# Substitutions in a nanobody against a DUF503 domain-containing protein

The surface this nanobody covers on its target, a DUF503 domain-containing protein from *Dolosicoccus paucivorans*, is a charged helical face and the edge of the neighboring β-sheet.

Target sequence: MSYVIVTAYEVELYFFESHHLKDKRRVLKSLIQRGRQRFGLSISEVDHLDHWQTGTIGLAIVSNSDSHNERIIDRFLKAIEEWYPVEITKLSRY

Starting nanobody: QVQLQESGGGLVQAGGSLRLSCAASGSSLKIYTWGWYRQAPGKQREFVAISRKKFTSYAGSVKGRFTISRDNAKNTVYLQMNSLEPEDTAVYYCNVPTPDGDYWGQGTQVTVSA

Modelled complex:
């Protein structure tokens, strides 16, 4: 029996300390790196690439369990609001 | 020890409505993500709806017809199911993933007749 469960999200972020595109990009680059390294996420910026205060990331994770995937995503989403000057403004599961 | 119990399933004609409930006992789960999944005979379980903090998301096949909501005081999540179609026939499960474990209800049957 093989269960391959892919869970994917689109996450829109507001960068409330950003004043320039460079500010957003610095924070977002770190956030994406940590998502990949510490949470095992496949993650990239997918919209608002040139917006100085808004960014949209797409992320995905695979395992054999829906609830495992959601638990990892929960930890990531909590971590980014705790460690970065960002607010999650939209969150959509595919 | 936490237990989830679904209720509210039944038989309904196409176009009808049902409201499912999932109540948790044992401890509060209000800080966690709550989800609804469904499984029709011979098919894999599929995502229906999820409530995470202030955000909700839905499978494309139910968007606009189903609404997930919660009552944290009652430690309960709901699924309001409108405009039901025969293709919605399935056993519906609620789920709460936590660091301590993965909690699932036993399921409630929803049958939509043409």
């Amino acid at each position: 029996m093989s269960y391959v469960i892919v869970t994917a999200y689109e996450v829109e972020l507001y960068f409330f300390e950003s004043h320039h595109l460079k500010d957003k990009r610095r924070v977002l680059k770190s956030l994406i790196q940590r998502g990949r390294q510490r949470f095992g996420l496949s993650i990239s910026e997918v919209d608002h690439l040139d917006h100085w205060q808004t960014g949209t990331i797409g992320l995905a994770i695979v395992s054999n369990s829906d609830s495992h995937n959601e638990r990892i995503i929960d930890r990531f989403l909590k971590a980014i609001e705790e460690w970065y000057p960002v607010e999650i403004t939209k969150l959509s599961r595919y | 020890q936490v237990q989830l119990q679904e209720s509210g399933g039944g038989l309904v004609q196409a176009g009808g409505s049902l409201r499912l409930s999932c109540a948790a006992s044992g401890s509060s789960l209000k800080i966690y993500t709550w989800g609804w999944y469904r499984q029709a005979p011979g098919k894999q379980r599929e995502f229906v709806a999820i409530s995470r903090k202030k955000f909700t998301s839905y499978a494309g096949s139910v968007k606009g017809r189903f609404t997930i909501s919660r009552d944290n005081a009652k430690n309960t999540v709901y699924l309001q199911m409108n405009s039901l179609e025969p293709e919605d026939t399935a056993v519906y499960y609620c789920n709460v993933p936590t660091p301590d474990g993965d909690y699932w209800g036993q399921g409630t049957q929803v049958t939509v007749s043409a």

Numbering is sequential along each chain and follows no antibody scheme. The target's helical face runs from D66 to E81, mixing acidic and basic side chains around the nonpolar L77. Its sheet contributes Y9 and the strand from I88 to R93.

Each trial alters the parent, the best design so far. All structures are predicted, and every binding outcome is inferred from them without measurement.

## Trial 1: F55L

The binder's F55, in CDR2, lies against the target strand from I88 to L91. With leucine there, predicted binding is weaker, and the parent stays. The variant has no reliable pose to inspect, but the smaller side chain may cover the strand less well in this setting.

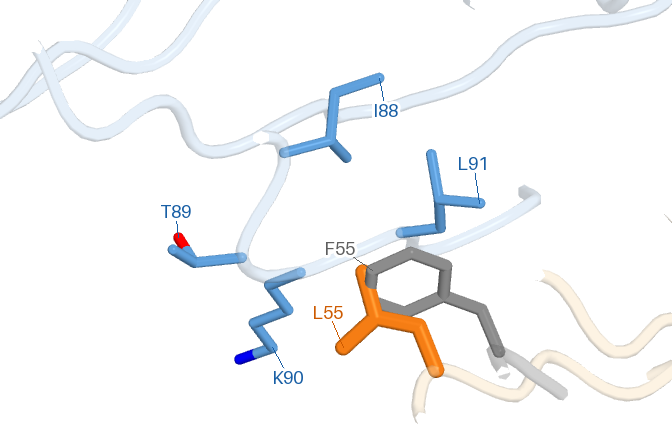
F55L beside target I88, T89, K90 and L91, with the old side chain gray, the new one orange and target residues blue. Dashes in these pictures mark polar contacts in a single prediction; the text goes by what most predictions agree on, which may be fewer bonds.

## Trial 2: R52F

The binder's R52, also in CDR2, forms salt bridges with target E70 and D74, hydrogen-bonds to Y9 and rests on L77 and L91. Phenylalanine is expected to reduce affinity and is dropped. No dependable pose emerges. A plain ring could suit the leucines, but it offers nothing to arginine's polar partners.

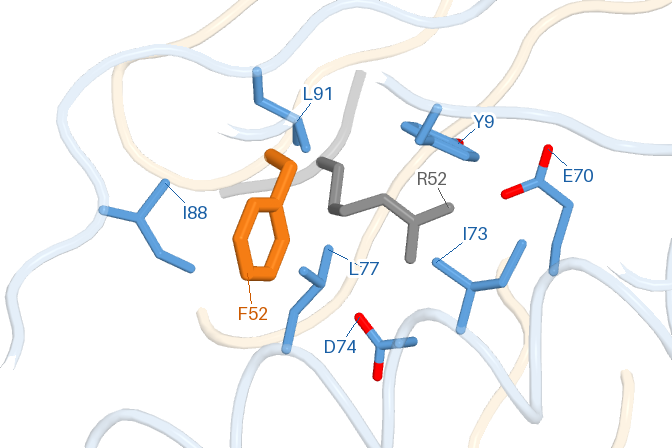
R52F with target Y9, E70, D74, L77 and L91.

## Trial 3: R52Y/F55L

Tyrosine replaces the arginine that reaches target E70 and D74, while leucine again replaces the ring on the I88–L91 strand. The pair is predicted to bind better and becomes the parent.

Y52 keeps the packing on target L77 and L91 and hydrogen-bonds to E81, while L55 covers the same strand residues as F55 did. The binder's I31 and Y32 now meet target K78, although some packing on D66, E70 and R93 is lost. Since F55L alone was unfavorable, tyrosine appears to make the difference, probably by combining a nonpolar ring with a polar tip. Whether leucine helps alongside it is untested.

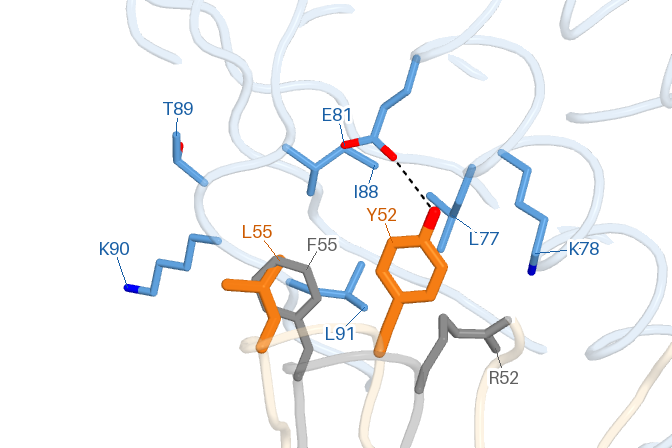
R52Y/F55L with target L77, K78, E81 and the I88–L91 strand.

## Trial 4: Y32L/Y52R

The binder's Y32, in CDR1, leans on target K78, and Y52 spans L77, L91 and E81. Substituting both is predicted to destabilize the complex, so both tyrosines stay.

R52 forms salt bridges with target D74 and E81, but L32 only grazes D74 and K78. The binder's I31 loses K78, and T33 loses a backbone hydrogen bond to D74. The salt bridges apparently do not make up for a looser CDR1, though neither substitution can be blamed separately.

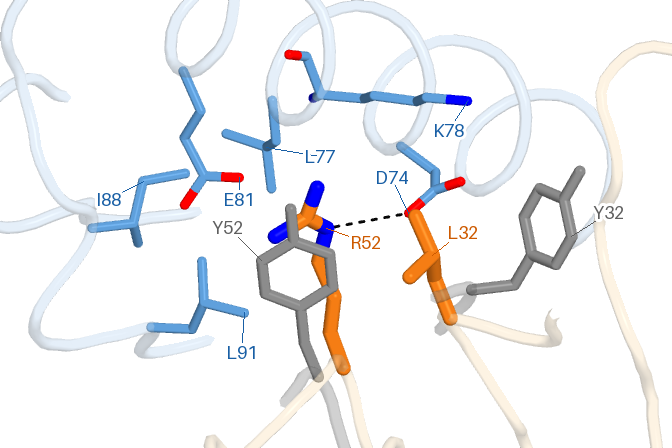
Y32L/Y52R with target D74, L77, K78, E81 and L91.

## Trial 5: P99I/D102Q

In CDR3, P99 just brushes target R75, while D102 sits against S67 and hydrogen-bonds to it. Predicted binding is much weaker for this pair, which is discarded. With no trustworthy pose, the cause could be the loss of proline's stiffness, of aspartate's charge, or both.

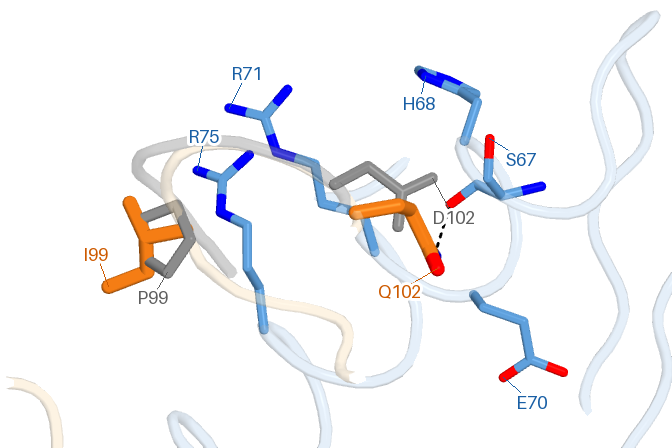
P99I/D102Q near target S67, R71 and R75.

## Trial 6: I50V/S57R

The binder's I50 contacts target Y9, L91 and R93. Nearby S57 touches S92 and hydrogen-bonds to the R93 backbone. These CDR2 substitutions are expected to reduce affinity sharply and are not kept. The pose becomes uncertain. Valine may leave a gap, or the long, positive arginine may fit poorly beside target R93.

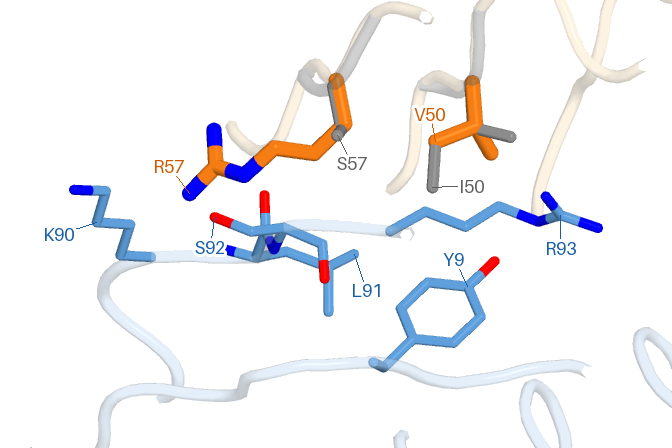
I50V/S57R, laid onto the parent's pose, with target Y9, L91, S92 and R93.

## Trial 7: L29S

L29, in the binder's CDR1, has no consistent contact with the target. The serine variant is predicted to bind far worse, with no convincing pose, and leucine stays. Interface contacts do not explain this. Leucine may anchor the loop to the nanobody's core, as nonpolar residues here often do.

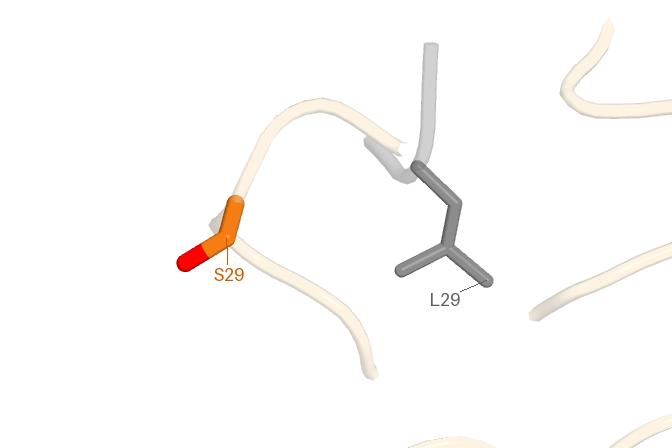
L29S, laid onto the parent's pose, with no target residue close enough to draw.

## Trial 8: K30S/Y52F

The binder's K30, in CDR1, makes no lasting target contact, whereas Y52 rests on target L77 and L91 and hydrogen-bonds to E81. Together the substitutions are predicted to destabilize the complex severely, and the parent stands. No reliable pose remains. The missing hydroxyl is a natural suspect, but this pair cannot exclude a role for K30.

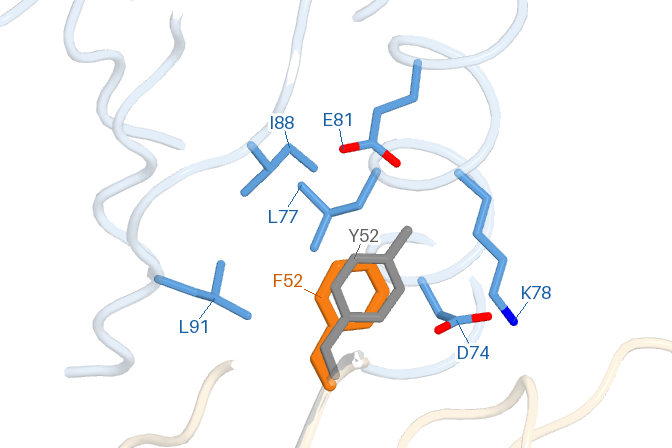
Y52F with target L77, K78, E81 and L91.

## Trial 9: I31V/P97N

The binder's I31 touches target K78 and hydrogen-bonds to it through the backbone. P97, in CDR3, lies against E70 and R71. This variant is expected to have much lower affinity and is set aside. Its placement is uncertain. Asparagine might loosen CDR3, or valine might shorten CDR1's reach.

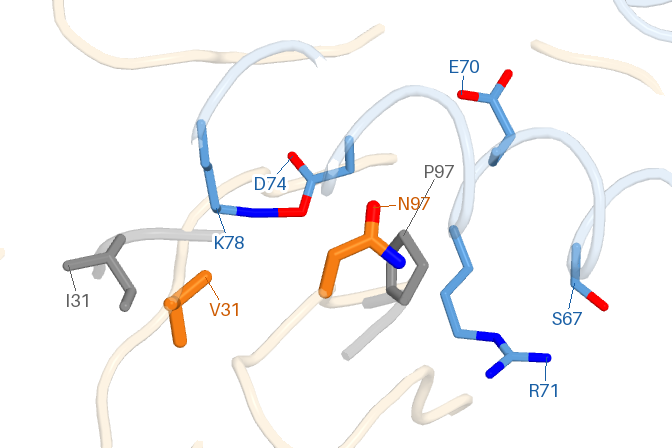
I31V/P97N with target E70, R71, D74 and K78.

## Trial 10: Y52F

This substitution removes only the hydroxyl of the binder's Y52, the group that bonds to target E81. Predicted binding is far weaker, with no credible pose, so tyrosine stays. Because the ring is unchanged, the hydroxyl seems important for seating CDR2. Its loss alone could account for trial 8.

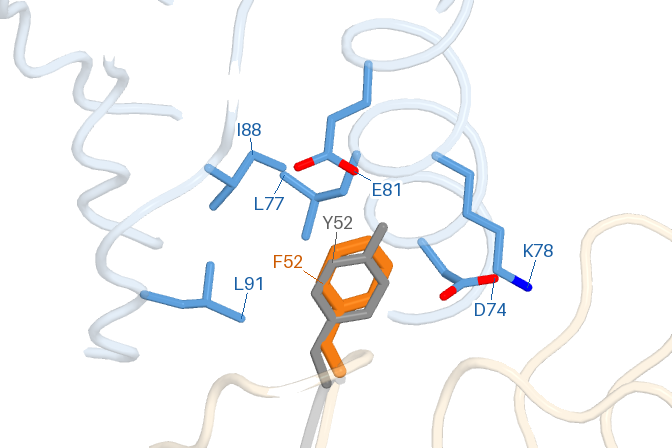
Y52F with target L77, E81, I88 and L91.

## Trial 11: Y52R/P97N

Arginine replaces the tyrosine spanning target L77, L91 and E81, and asparagine replaces the proline against E70 and R71. The combination is predicted to bind much worse and is dropped without yielding a dependable pose. Each substitution has already appeared in an unfavorable pair, but neither has been tested alone on this parent.

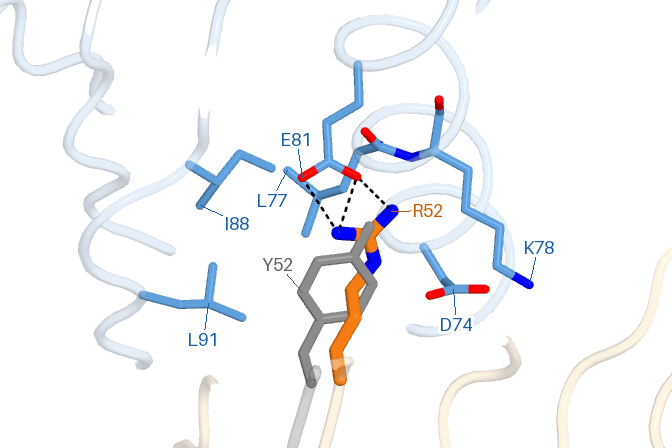
Y52R with target D74, L77, E81 and L91.

## Trial 12: P99D

The binder's P99 makes only glancing contact with target R75. Aspartate is expected to enhance affinity and is carried forward.

D99 lies near target R75 and K78 but hardly touches them, and the binder's I31 loses its backbone hydrogen bond to K78. Direct contacts therefore explain little. A likely contribution is attraction between the new negative charge and these basic residues, which can act without tight packing.

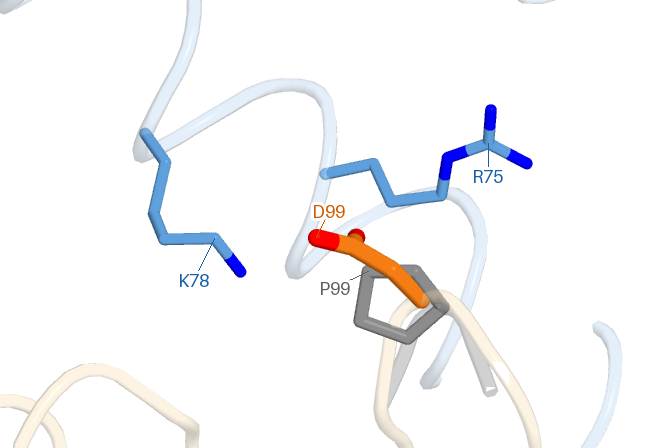
P99D near target R75 and K78.

## Trial 13: K54G

K54 sits in the binder's CDR2 without a steady target partner. Predicted binding is essentially unchanged with glycine, and the parent is retained. G54 also makes no lasting contact, suggesting that this side chain contributes little.

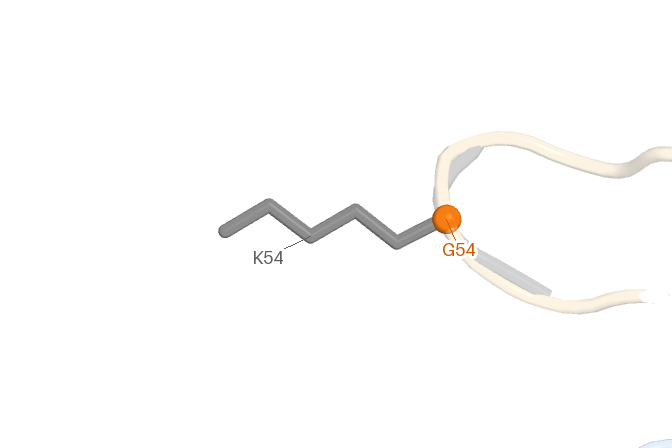
K54G, with no target residue close enough to draw.

## Trial 14: I31V/S57T

The binder's I31 rests on target K78, while S57 touches S92 and bonds to the R93 backbone. This pair is predicted to stabilize the complex and becomes the parent.

V31 lets go of K78, while T57 keeps serine's contacts and adds packing on R93. The binder's framework Y37 shifts its hydrogen bond from target E70 to R93, and D102 gains a salt bridge with R71. Less favorably, binder D99 approaches the like-charged target D74, I50 leaves Y9, and T33 loses a backbone bond to D74. Threonine's extra methyl group plausibly improves the fit at the strand, but valine's share is unknown.

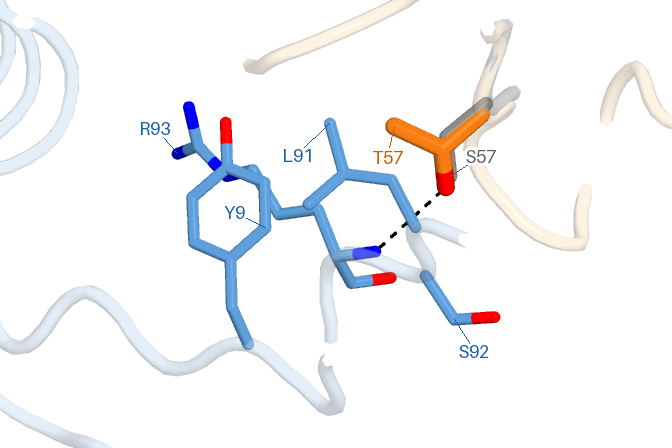
S57T with target Y9, L91, S92 and R93.

## Trial 15: Y52F/T57S

In this parent, Y52 lies on target L77, K78 and L91 and hydrogen-bonds to the K78 backbone, while T57 lies on S92 and R93. Trimming both is expected to reduce affinity, so neither change is kept.

F52 preserves the packing but lacks the hydrogen bond. S57 loses the packing on R93, and the binder's Y37 returns from R93 to E70. Both losses may matter, although the pose survives without the hydroxyl here, unlike in trial 10.

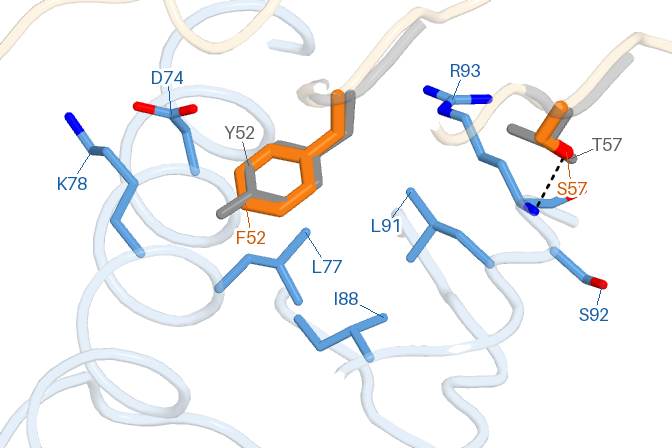
Y52F/T57S with target L77, K78, L91, S92 and R93.

## Trial 16: D102E

The binder's D102 contacts and hydrogen-bonds to target S67 and forms a salt bridge with R71. The longer glutamate is predicted to bind about equally well, and aspartate stays.

E102 still touches S67 but bonds to S65 and gives up R71. The binder's D99 loses both a salt bridge with K78 and its unfavorable approach to D74, while T33 gains contact with D74. These gains and losses seem to cancel.

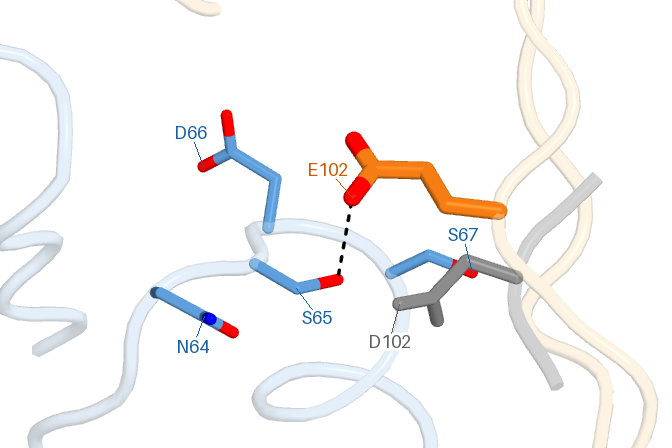
D102E with target S65, D66 and S67, the parent laid onto the new pose.

## Trial 17: S28T/T57S

S28, in the binder's CDR1, has no regular target contact, while T57 packs against target S92 and R93. Predicted binding is weaker, and the parent stands.

T28 makes no steady contact either. S57 again loses packing on R93, and the binder's Y37 again switches to E70. In CDR3, P97 moves from target E70 to D74, and D102 loses its salt bridge with R71. The echo of trial 15 suggests a useful role for threonine's methyl group, though position 57 never changes alone.

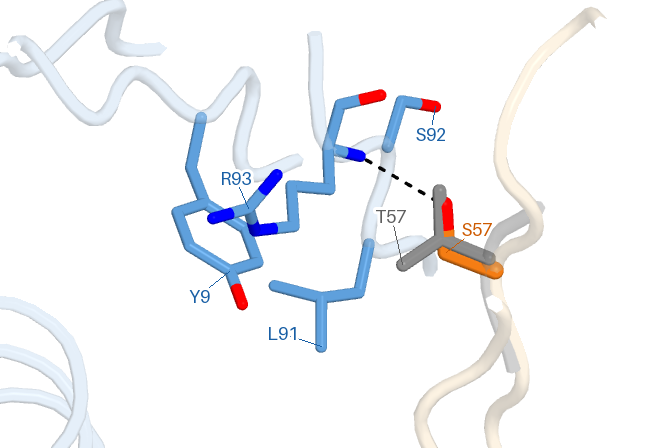
T57S with target Y9, L91, S92 and R93.

## Trial 18: K54G

The binder's K54, still without a steady target contact, is replaced by glycine in the current parent. Again the predicted affinity is about the same, and lysine stays. G54 finds no partner, and an added contact between binder P97 and target D74 brings no evident benefit.

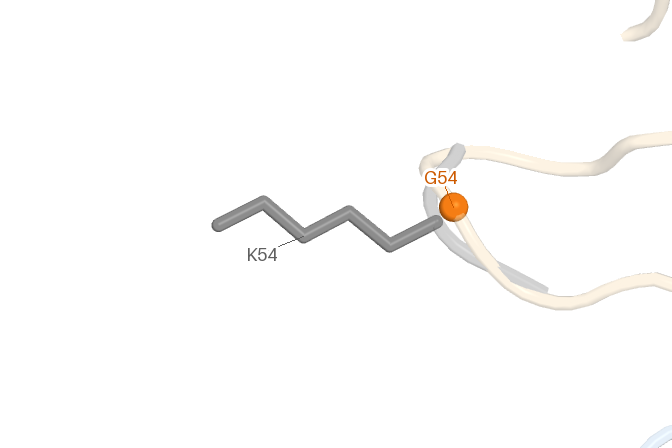
K54G, with no target residue near enough to be shown.

## Trial 19: T33Y

The binder's T33, in CDR1, hydrogen-bonds to target D74. Tyrosine is predicted to destabilize the complex greatly and is not adopted. There is no reliable pose, but a hydroxyl on the end of a bulky ring probably cannot fit where threonine's does.

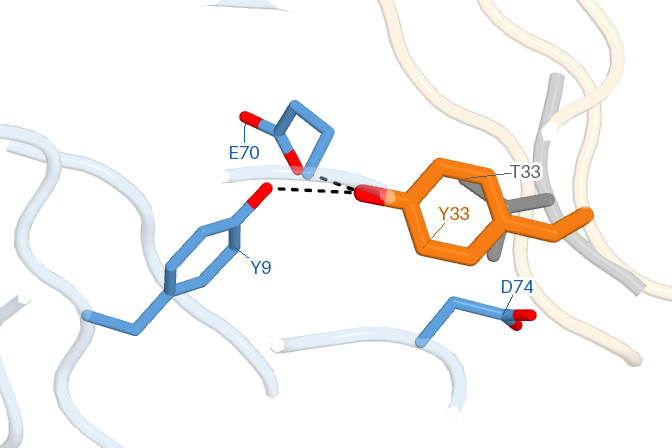
T33Y with target Y9, E70 and D74.

## The best design

The best design comes from trial 14 and carries I31V/R52Y/F55L/S57T/P99D. It is predicted to bind far better than the starting nanobody, with moderate confidence in the modelled interface.

Final nanobody: QVQLQESGGGLVQAGGSLRLSCAASGSSLKVYTWGWYRQAPGKQREFVAISYKKLTTYAGSVKGRFTISRDNAKNTVYLQMNSLEPEDTAVYYCNVPTDDGDYWGQGTQVTVSA

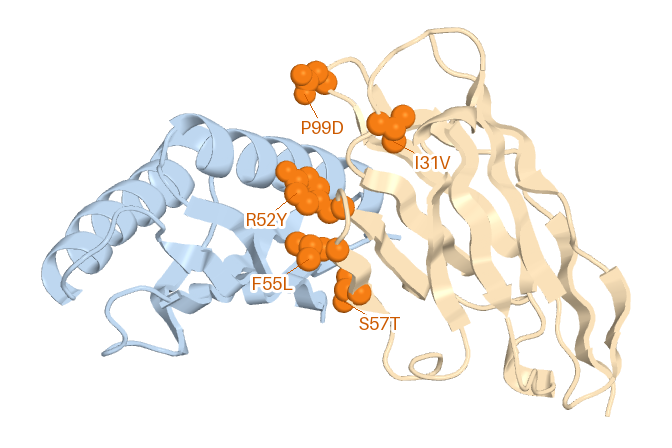
The whole final complex, with the target pale blue, the binder pale orange and side chains that differ from the start as orange spheres.

## What this target wants from a binder

Between helix and sheet, the predictions favor tyrosine at binder position 52, with its ring on target L77 and L91 and its hydroxyl bonding to E81 or the K78 backbone. Along the strand, they favor nonpolar cover at 55, where leucine works alongside Y52, and a small hydroxyl-bearing residue at 57, probably threonine. The binder's Y37, F47 and I50 gather around target R93.

On the helical face, the favored design matches local charges. Binder D99 forms salt bridges with target R75 and K78 in the final model, despite lying close to D74. D102 pairs with R71, though glutamate serves about equally well. Binder R45 and K53 meet target D66 and E81, but neither was varied. Compact T33 bonds to D74, while Y32 rests on K78 and P97 on E70 and R71.

The predictions argue against removing the hydroxyl at 52, putting a bulky ring at 33, or replacing L29 with serine, even though it has no steady target contact. Y32L, I50V, S57R, P97N, P99I and D102Q also merit caution, although each appears only in unfavorable pairs and none is proven harmful alone.